# Side-chain swaps in a minibinder against a Streptomyces ferredoxin-like domain protein

The site poses a mixed chemical problem: a binder must pair with an exposed strand, cover nonpolar side chains and accommodate many surrounding arginines. The target is a nitrite/sulfite reductase ferredoxin-like domain-containing protein from an unclassified Streptomyces, possibly represented here by one domain. All structures and binding changes are computed predictions, unconfirmed by measurement.

Target sequence: MAASIPTVPSEPYVPQWLAIPHSPARPGRRTAGPAAGIVNSPHGTAALSVGVPLGRITPGQWRTLTDTARRGNGELRLTPWRGIVVPGVARTRAPELLDALGATGLVTGPDSPWTGVGACIGRPGCAKSLADVRADAAAALGPAGALPVYWSGCERRCGHPRGEWVDVVAGPDGYRVSRVRDSARNAARPPVQPPVQDPAQDPVRNEGRQQAPYDSPFPGGSDGLAAAVAAARGTRGLPI

Starting 68-residue binder: MYAEAEFNKNKRLTIPPRYDDDDDDDDYYDIVLRLNEEEVDKVIDLDWHWVKDDDDGDIYLVLEIYFQ

In silico complex, binder last:
Amino acid sequence: MAASIPTVPSEPYVPQWLAIPHSPARPGRRTAGPAAGIVNSPHGTAALSVGVPLGRITPGQWRTLTDTARRGNGELRLTPWRGIVVPGVARTRAPELLDALGATGLVTGPDSPWTGVGACIGRPGCAKSLADVRADAAAALGPAGALPVYWSGCERRCGHPRGEWVDVVAGPDGYRVSRVRDSARNAARPPVQPPVQDPAQDPVRNEGRQQAPYDSPFPGGSDGLAAAVAAARGTRGLPI
Amino acid sequence: MYAEAEFNKNKRLTIPPRYDDDDDDDDYYDIVLRLNEEEVDKVIDLDWHWVKDDDDGDIYLVLEIYFQ
Repeated sequence: MAASIPTVPSEPYVPQWLAIPHSPARPGRRTAGPAAGIVNSPHGTAALSVGVPLGRITPGQWRTLTDTARRGNGELRLTPWRGIVVPGVARTRAPELLDALGATGLVTGPDSPWTGVGACIGRPGCAKSLADVRADAAAALGPAGALPVYWSGCERRCGHPRGEWVDVVAGPDGYRVSRVRDSARNAARPPVQPPVQDPAQDPVRNEGRQQAPYDSPFPGGSDGLAAAVAAARGTRGLPI
Repeated sequence: MYAEAEFNKNKRLTIPPRYDDDDDDDDYYDIVLRLNEEEVDKVIDLDWHWVKDDDDGDIYLVLEIYFQ
């Protein structure tokens, strides 16, 4: 090993065991990956789509994912929405394979409490983070709400979703919880295809504002924080 | 645009941030892994997340793969 590493990995190469996306001239304009679950394909095959809670994959989850991929095309597709697709499994096996993935804690359907929950890396992985936001998000986990929630360790909000979401941001005195919208003023320009949005949202109403619906910060891990997040996310529609 | 990676200790996979400004700079790419069975069995941890680079402001999807 050299005494120093080049300042830029200027010539990373693709090993033959790492697949490159098959010759798309450009990526498609996707606003979301496939929903978690089974996506049926022609000719008796299916793809399994799972979510990765907060982007962290455990060794058990990884082993089950790779065993499942060997039952398909030998591929895993990692989506920019922290999801994984396992293509090409036999359709008759898809329910049992999906159940095995779910048993490891991966998100396999819309009823998961992780539905709509995201976070940045947080402390200790990010030096700018004021909190271990992934631990705090897990401690505040509750039923899925109408809105997604995104946990940020600082004002940068790296990886936040588009549209409207419940914004949980660590500050020096705890977390601030607010409902916010991705606005053209906060982005370089408006998106060509709008992200998933609640039609009741008013994009102009929250432009340039990132404040909690509650004015007081919440300590990480507190019951008050969990309750504030649940209230801000709202109740998923229950037609009765 | 393509992601580049190596399955080796302390590997990082960096996804190009966005397509150009005029079309839709929020387009992202999937990463496709074709698995080498020996290296797969040595994986002890994976973590992938978005980070924002201080210098250019671009958002990167970073995948860290840790081997035994």

In the starting model, the binder's second strand pairs with target L76 and L78, and its third with target G55 and I57. Target residues are identified as such throughout; all others belong to the binder. Each variant is built on and compared with the current lead, initially the starting design.

## 1. A5W

Loop residue A5 only grazes target V14. Swapping it for tryptophan leaves predicted binding about the same. In a shifted pose, W5 rests against target Y13, P15 and L18. These suit an aromatic ring, but the cost of ordering flexible segments may offset the added contact.

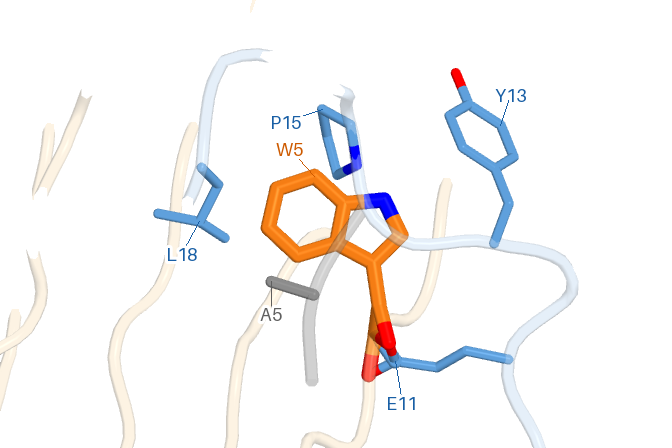
A5W near target Y13, P15 and L18, with the old binder laid onto the new pose and the old side chain gray, the new one orange and target residues blue. Only one of the repeated predictions is pictured each time, with dashes for its possible hydrogen bonds; the discussion ignores those that don't recur across predictions.

## 2. Y29L

Y29, in the loop before the second strand, lightly contacts target R30 and P80. The leucine variant is roughly level by the score. L29 settles against target I20 and P24 as the pose moves, while E37 gains contact with target W17 and V40 leaves target T66. The gains and losses may cancel.

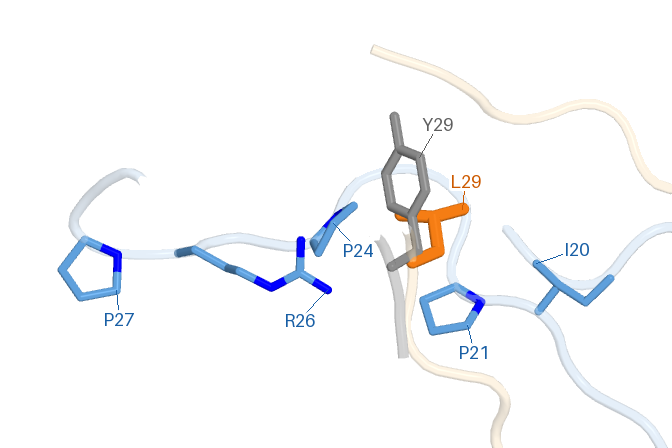
Y29L with target I20, P21, P24 and R26.

## 3. D22S

D22 lies in the binder's aspartate-rich loop and has no steady partner on the target. Serine here is predicted neither to strengthen nor to weaken binding appreciably. S22 forms a backbone hydrogen bond to target R162 in an altered pose, but an exposed bond probably offers little over bonding to water.

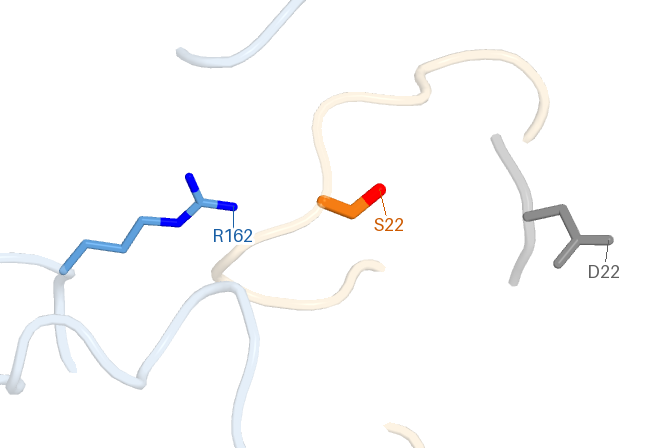
D22S and target R162, with the old binder laid onto the new pose.

## 4. D20G+D21L+E39L

Loop residues D20 and D21 make no consistent target contact, while E39, in the helix, lies against target W17. The variant is predicted to bind about as well as the current lead, still the starting design. G20 stays free, L21 brushes target P80, and L39 contacts target Y13 as well as W17. Leucine suits these aromatics, yet the three swaps together bring no net benefit.

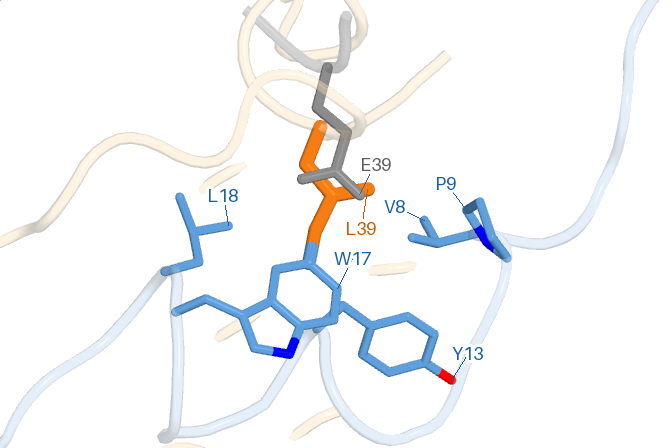
E39L with target Y13, W17 and L18.

## 5. A3V

A3 sits near the N-terminus, without steady target contact. The valine variant is predicted to bind better and becomes the current lead. V3 has no regular partner either, so any effect is probably indirect. The pose shifts, giving D27 a salt bridge to target R26 but also bringing R18 near that like charge. These contacts do not clearly explain the gain.

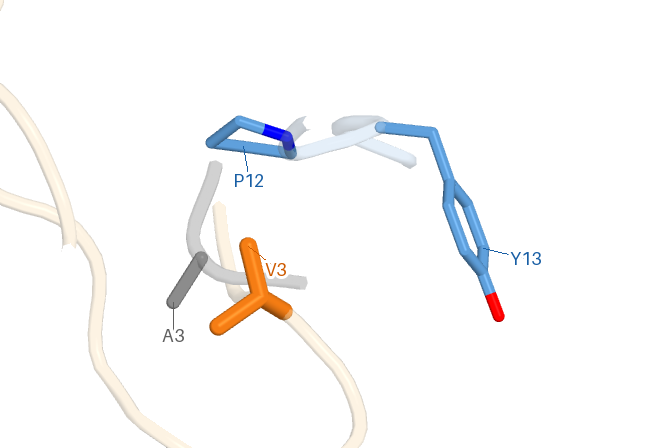
A3V with target P12 and Y13.

## 6. D23I

D23, in the acidic loop, grazes target R29. The swap to isoleucine is predicted to weaken binding. I23 finds no steady partner, the bridge from D27 to target R26 disappears, and R34 stops packing against target E75. An unburied nonpolar side chain may be a poor replacement for a carboxylate near so many arginines.

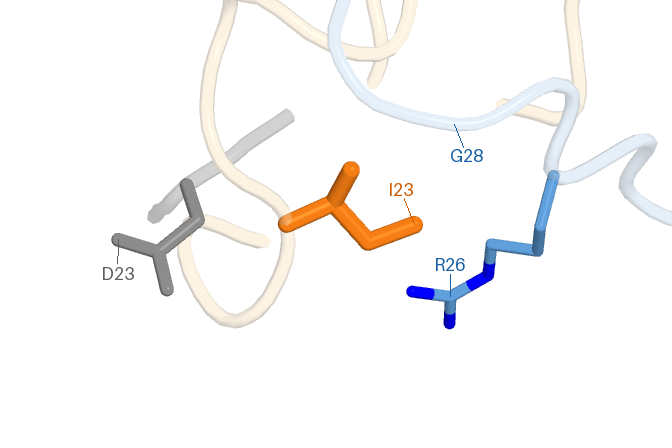
D23I with target R26 and G28.

## 7. K11E+D24Y+D54A

K11, in the first strand, has no steady target contact. Loop residue D24 brushes target R29, and D54, just beyond the third strand, forms salt bridges with target K128 and R156. This variant is inferior by the score.

All three new side chains make only marginal contact: E11 with target Y13 and P15, Y24 with target R29 and R185, and A54 with the former partners of D54. Bridges from D26 to target R162 and from D27 to target R26 also vanish. Losing the D54 charge pairs is a plausible cause, though that swap is not isolated.

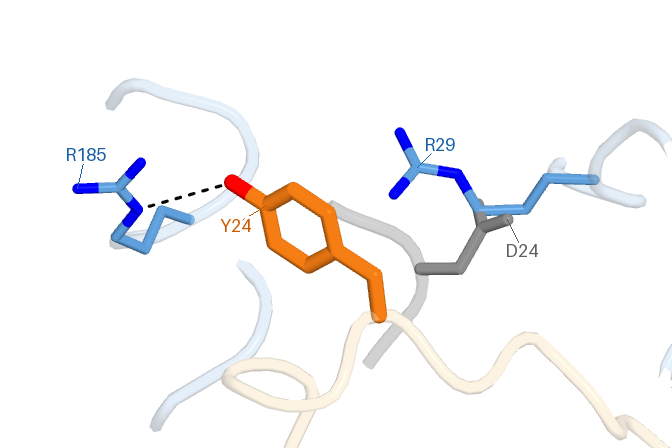
D24Y near target R29 and R185, with the old binder laid onto the new pose.

## 8. L33I

L33, in the second strand, packs against target W62 and L78 and pairs its backbone with target L76. Predicted binding is essentially unchanged with isoleucine, and the swap is not kept. I33 preserves these contacts and adds target W17, while L35 reaches target R70. The D26 and D27 salt bridges are lost in the shifted pose, perhaps offsetting the extra packing.

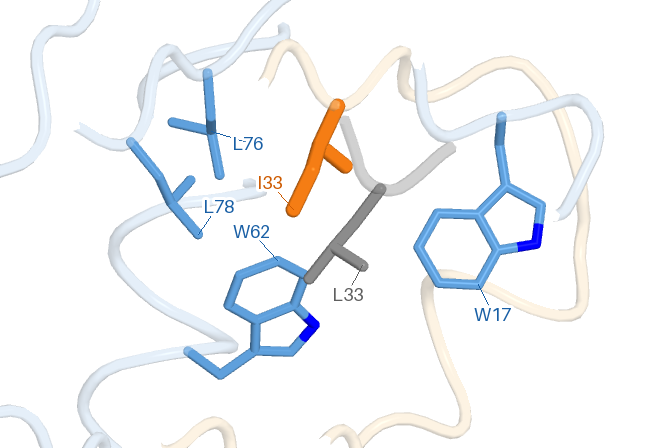
L33I with target W17, W62, L76 and L78.

## 9. E4R+K11A+L33P

Neither E4, in the N-terminal loop, nor K11 regularly touches the target, whereas L33 contacts target W62, L76 and L78. The variant is predicted to bind far worse, and no reliable complex emerges. Proline is the likeliest cause, since it lacks the amide hydrogen used in strand pairing and restricts the backbone. The other swaps cannot be excluded.

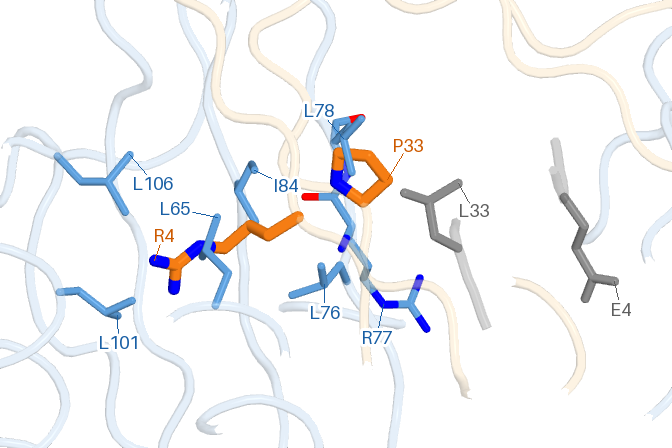
L33P and E4R laid onto the earlier design's pose, with target L76, R77, L78 and I84.

## 10. M1W+D30V+D58W

M1 and the fourth-strand residue D58 lack steady target contacts. D30, just before the second strand, only skims target L78, T79 and P80 in the current lead. Together the swaps are predicted to weaken binding greatly, and the binder cannot be placed with confidence. Valine removes a charge that paired with target R30 and R77 in the starting model, and the tryptophans could disturb the fold, but these possibilities cannot be separated.

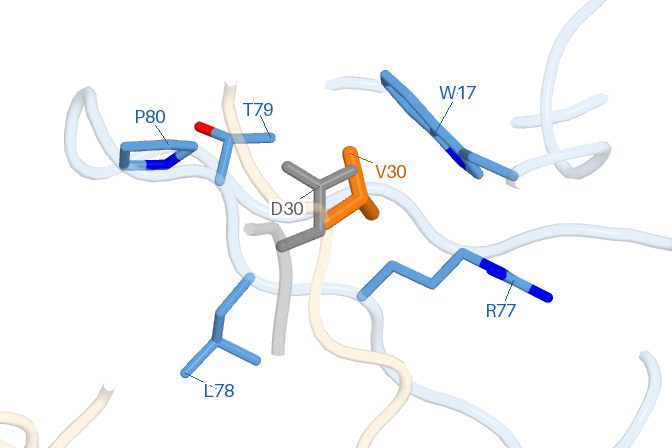
D30V laid onto the earlier design's pose, with target R77, L78, T79 and P80.

## 11. L63A

L63, in the fourth strand, lightly touches target L78. Shortening it to alanine gives a variant that is inferior by the score. A63 loses that contact; in the new pose Y28 meets target W81 and the D26 and D27 bridges break. Variant 8 loses the same bridges without penalty, so the leucine itself may matter, perhaps by supporting the binder's sheet against the target.

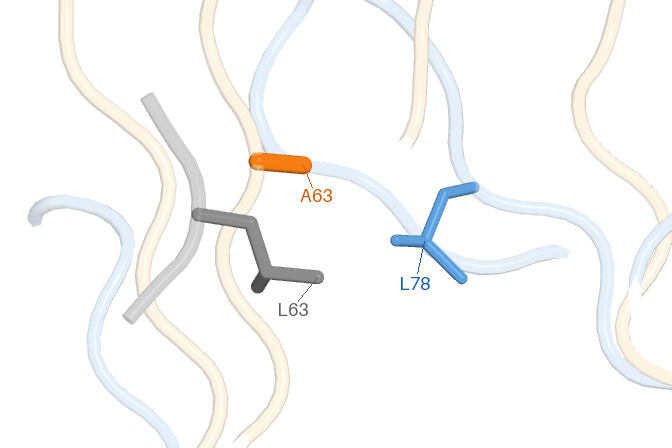
L63A and target L78.

## 12. Y2K+W48Q+W50D

Y2 has no steady target contact. W48, in the third strand, packs against target V52, G55, I57, L78, R82 and I84 and hydrogen-bonds with target G55, T79 and R82. Nearby W50 covers target P80 and G159. The variant is predicted to bind much worse, with no dependable pose. Replacing both rings with polar groups may remove too much nonpolar surface, although this result cannot assign the loss to any one swap.

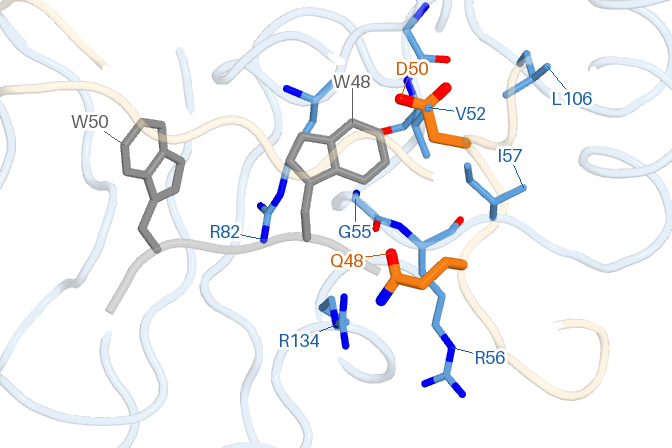
W48Q and W50D laid onto the earlier design's pose, with target V52, G55, I57 and R82.

## 13. D30E

This swap lengthens by one methylene the aspartate that skims target L78, T79 and P80. The variant is predicted to bind worse. E30 nonetheless forms salt bridges with target R26 and R77 and packs against target A25, while the D26 and D27 bridges disappear. The contacts leave the decline largely unexplained. Variant 10 also replaces D30 and fares poorly, so the short carboxylate may best suit this approach to the strand.

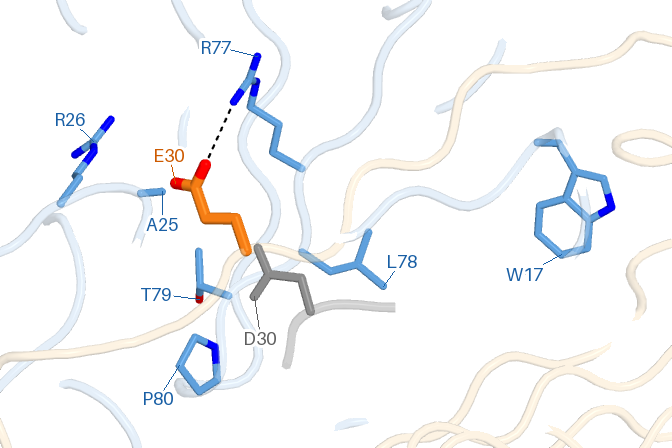
D30E with target A25, R26, R77 and L78.

## 14. N8E+W48Q+K52Y

Loop residue N8 grazes target P6. W48 packs among target V52, I57, L78, R82 and I84 and hydrogen-bonds with target G55, T79 and R82. K52, further along that strand, lies against target R156 and forms a backbone hydrogen bond to it. The combination is superior by the score, and all three swaps pass into the current lead.

E8 has no steady partner. Q48 gives up most of the ring's packing but retains hydrogen bonds to the same three target residues. Y52 rests on target R156, plausibly relieving repulsion between positive charges. Elsewhere, I59 and L63 pack against target C158 and L78, respectively, while W50 leaves target P80 and D54 loses its bridge to target R156. No swap can be credited alone, but W48 is evidently replaceable, which shifts suspicion in variant 12 toward W50D.

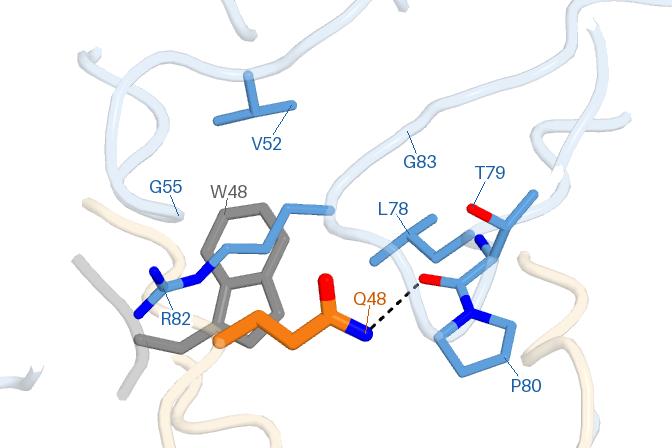
W48Q with target G55, L78, T79 and R82.

## 15. L33I

In the current lead, L33 packs against target W17, L18, W62 and L78 and pairs with target L76. Isoleucine is now predicted to strengthen binding and is carried forward. I33 keeps all these contacts except target L18. As the pose adjusts, Y19 hydrogen-bonds to the backbone of target G28 and R29, while V40 loses a hydrogen bond to target W62. A beta-branched side chain suits a strand, but the same swap is neutral in variant 8, so its value appears to depend on the rest of the binder.

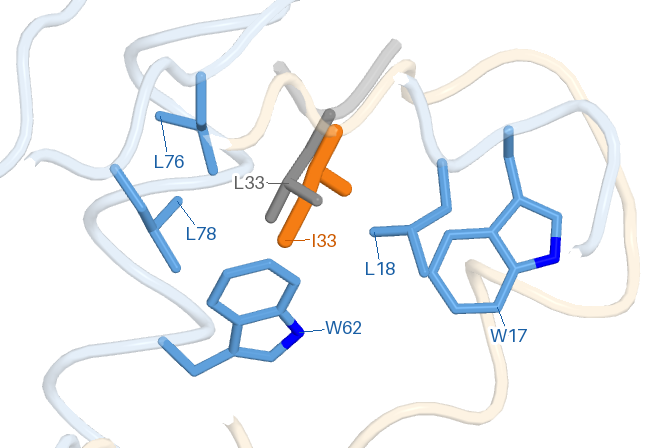
L33I with target W17, L18, W62 and L78.

## 16. Q68K

The C-terminal Q68 makes no steady target contact. Lysine at this position is predicted to weaken binding. K68 also stays clear of the target, though D21 loses a salt bridge to target R29 and I31 loses contact with target I20. Added positive charge may be unfavorable near an arginine-rich surface, but no direct contact accounts for the result.

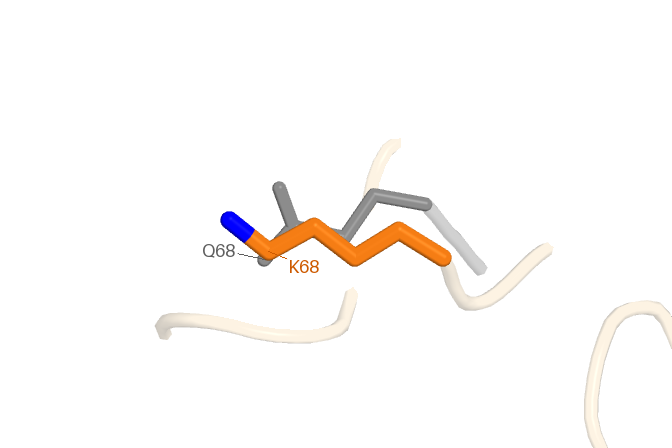
Q68K, with no target residue close enough to be drawn.

## 17. A5R+V32D+H49Y

A5 has no steady partner in the current lead. V32, in the second strand, pairs with the backbone of target A19 and packs against target P21 and E75, while H49, in the third, contacts target I121. The variant is markedly inferior by the score.

R5 remains free and Y49 still contacts target I121, but D32 trades the valine's contacts for a salt bridge with target R30. The strand pairing slips by two residues, so that I33 bonds with target L78 and L35 with target L76. V32D is the probable cause, though not isolated: aspartate favors strands poorly and would sit near the like charge of target E75.

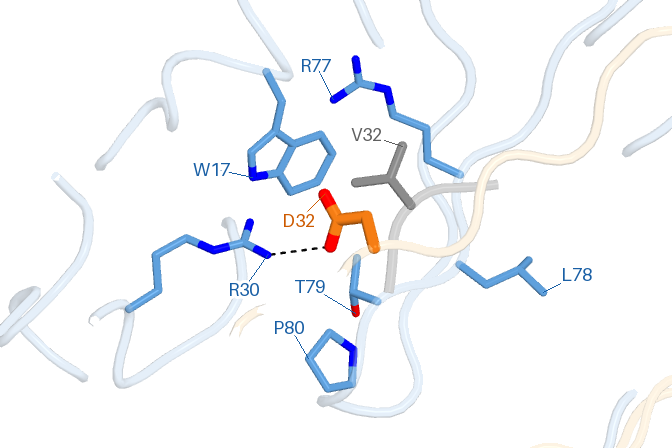
V32D near target R30, R77 and L78, with the old binder laid onto the new pose.

## Overall result and interface requirements

The best design is variant 15, which carries A3V+N8E+L33I+W48Q+K52Y. It is predicted to bind far better than the starting design, and its interface is modelled with confidence.

Final sequence: MYVEAEFEKNKRLTIPPRYDDDDDDDDYYDIVIRLNEEEVDKVIDLDQHWVYDDDDGDIYLVLEIYFQ

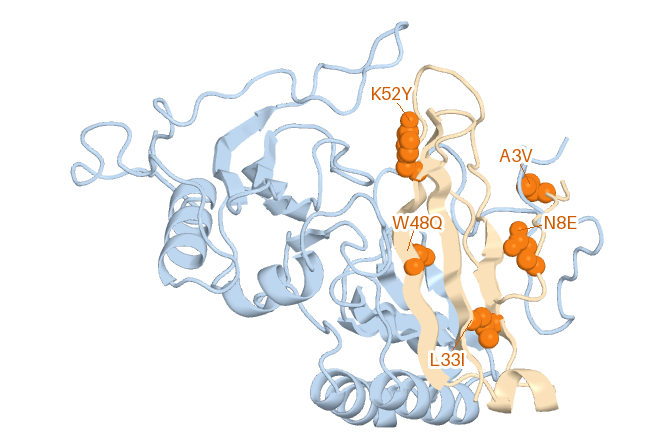
The whole final complex, with the target pale blue, the binder pale orange and side chains that differ from the start as orange spheres.

The predictions favor a binder that keeps its strand pairing in register: I31, I33 and L35 with target L78, L76 and G74, V32 with target A19, and L46 and Q48 with target I57 and G55. Position 33 needs a branched aliphatic side chain against target W17, W62 and L78, with isoleucine preferred in the final background. Valine at 32 and leucine at 63 are worth retaining. Position 48 accepts tryptophan or a hydrogen-bonding glutamine, and the best design has aromatics at 50 and 52, facing target C158, G159 and R156.

Around this core, the models favor acidic side chains near the target's positive charges, including D23 in the acidic loop, D30 beside target R30 and R77, and D54 beside target K128. They disfavor glutamate at 30 and lysine at the C-terminus and, on the weaker evidence of combined swaps, proline at 33 and aspartate at 32 or 50. Extra contacts from peripheral loops, whether nonpolar or polar, do not reliably improve predicted binding.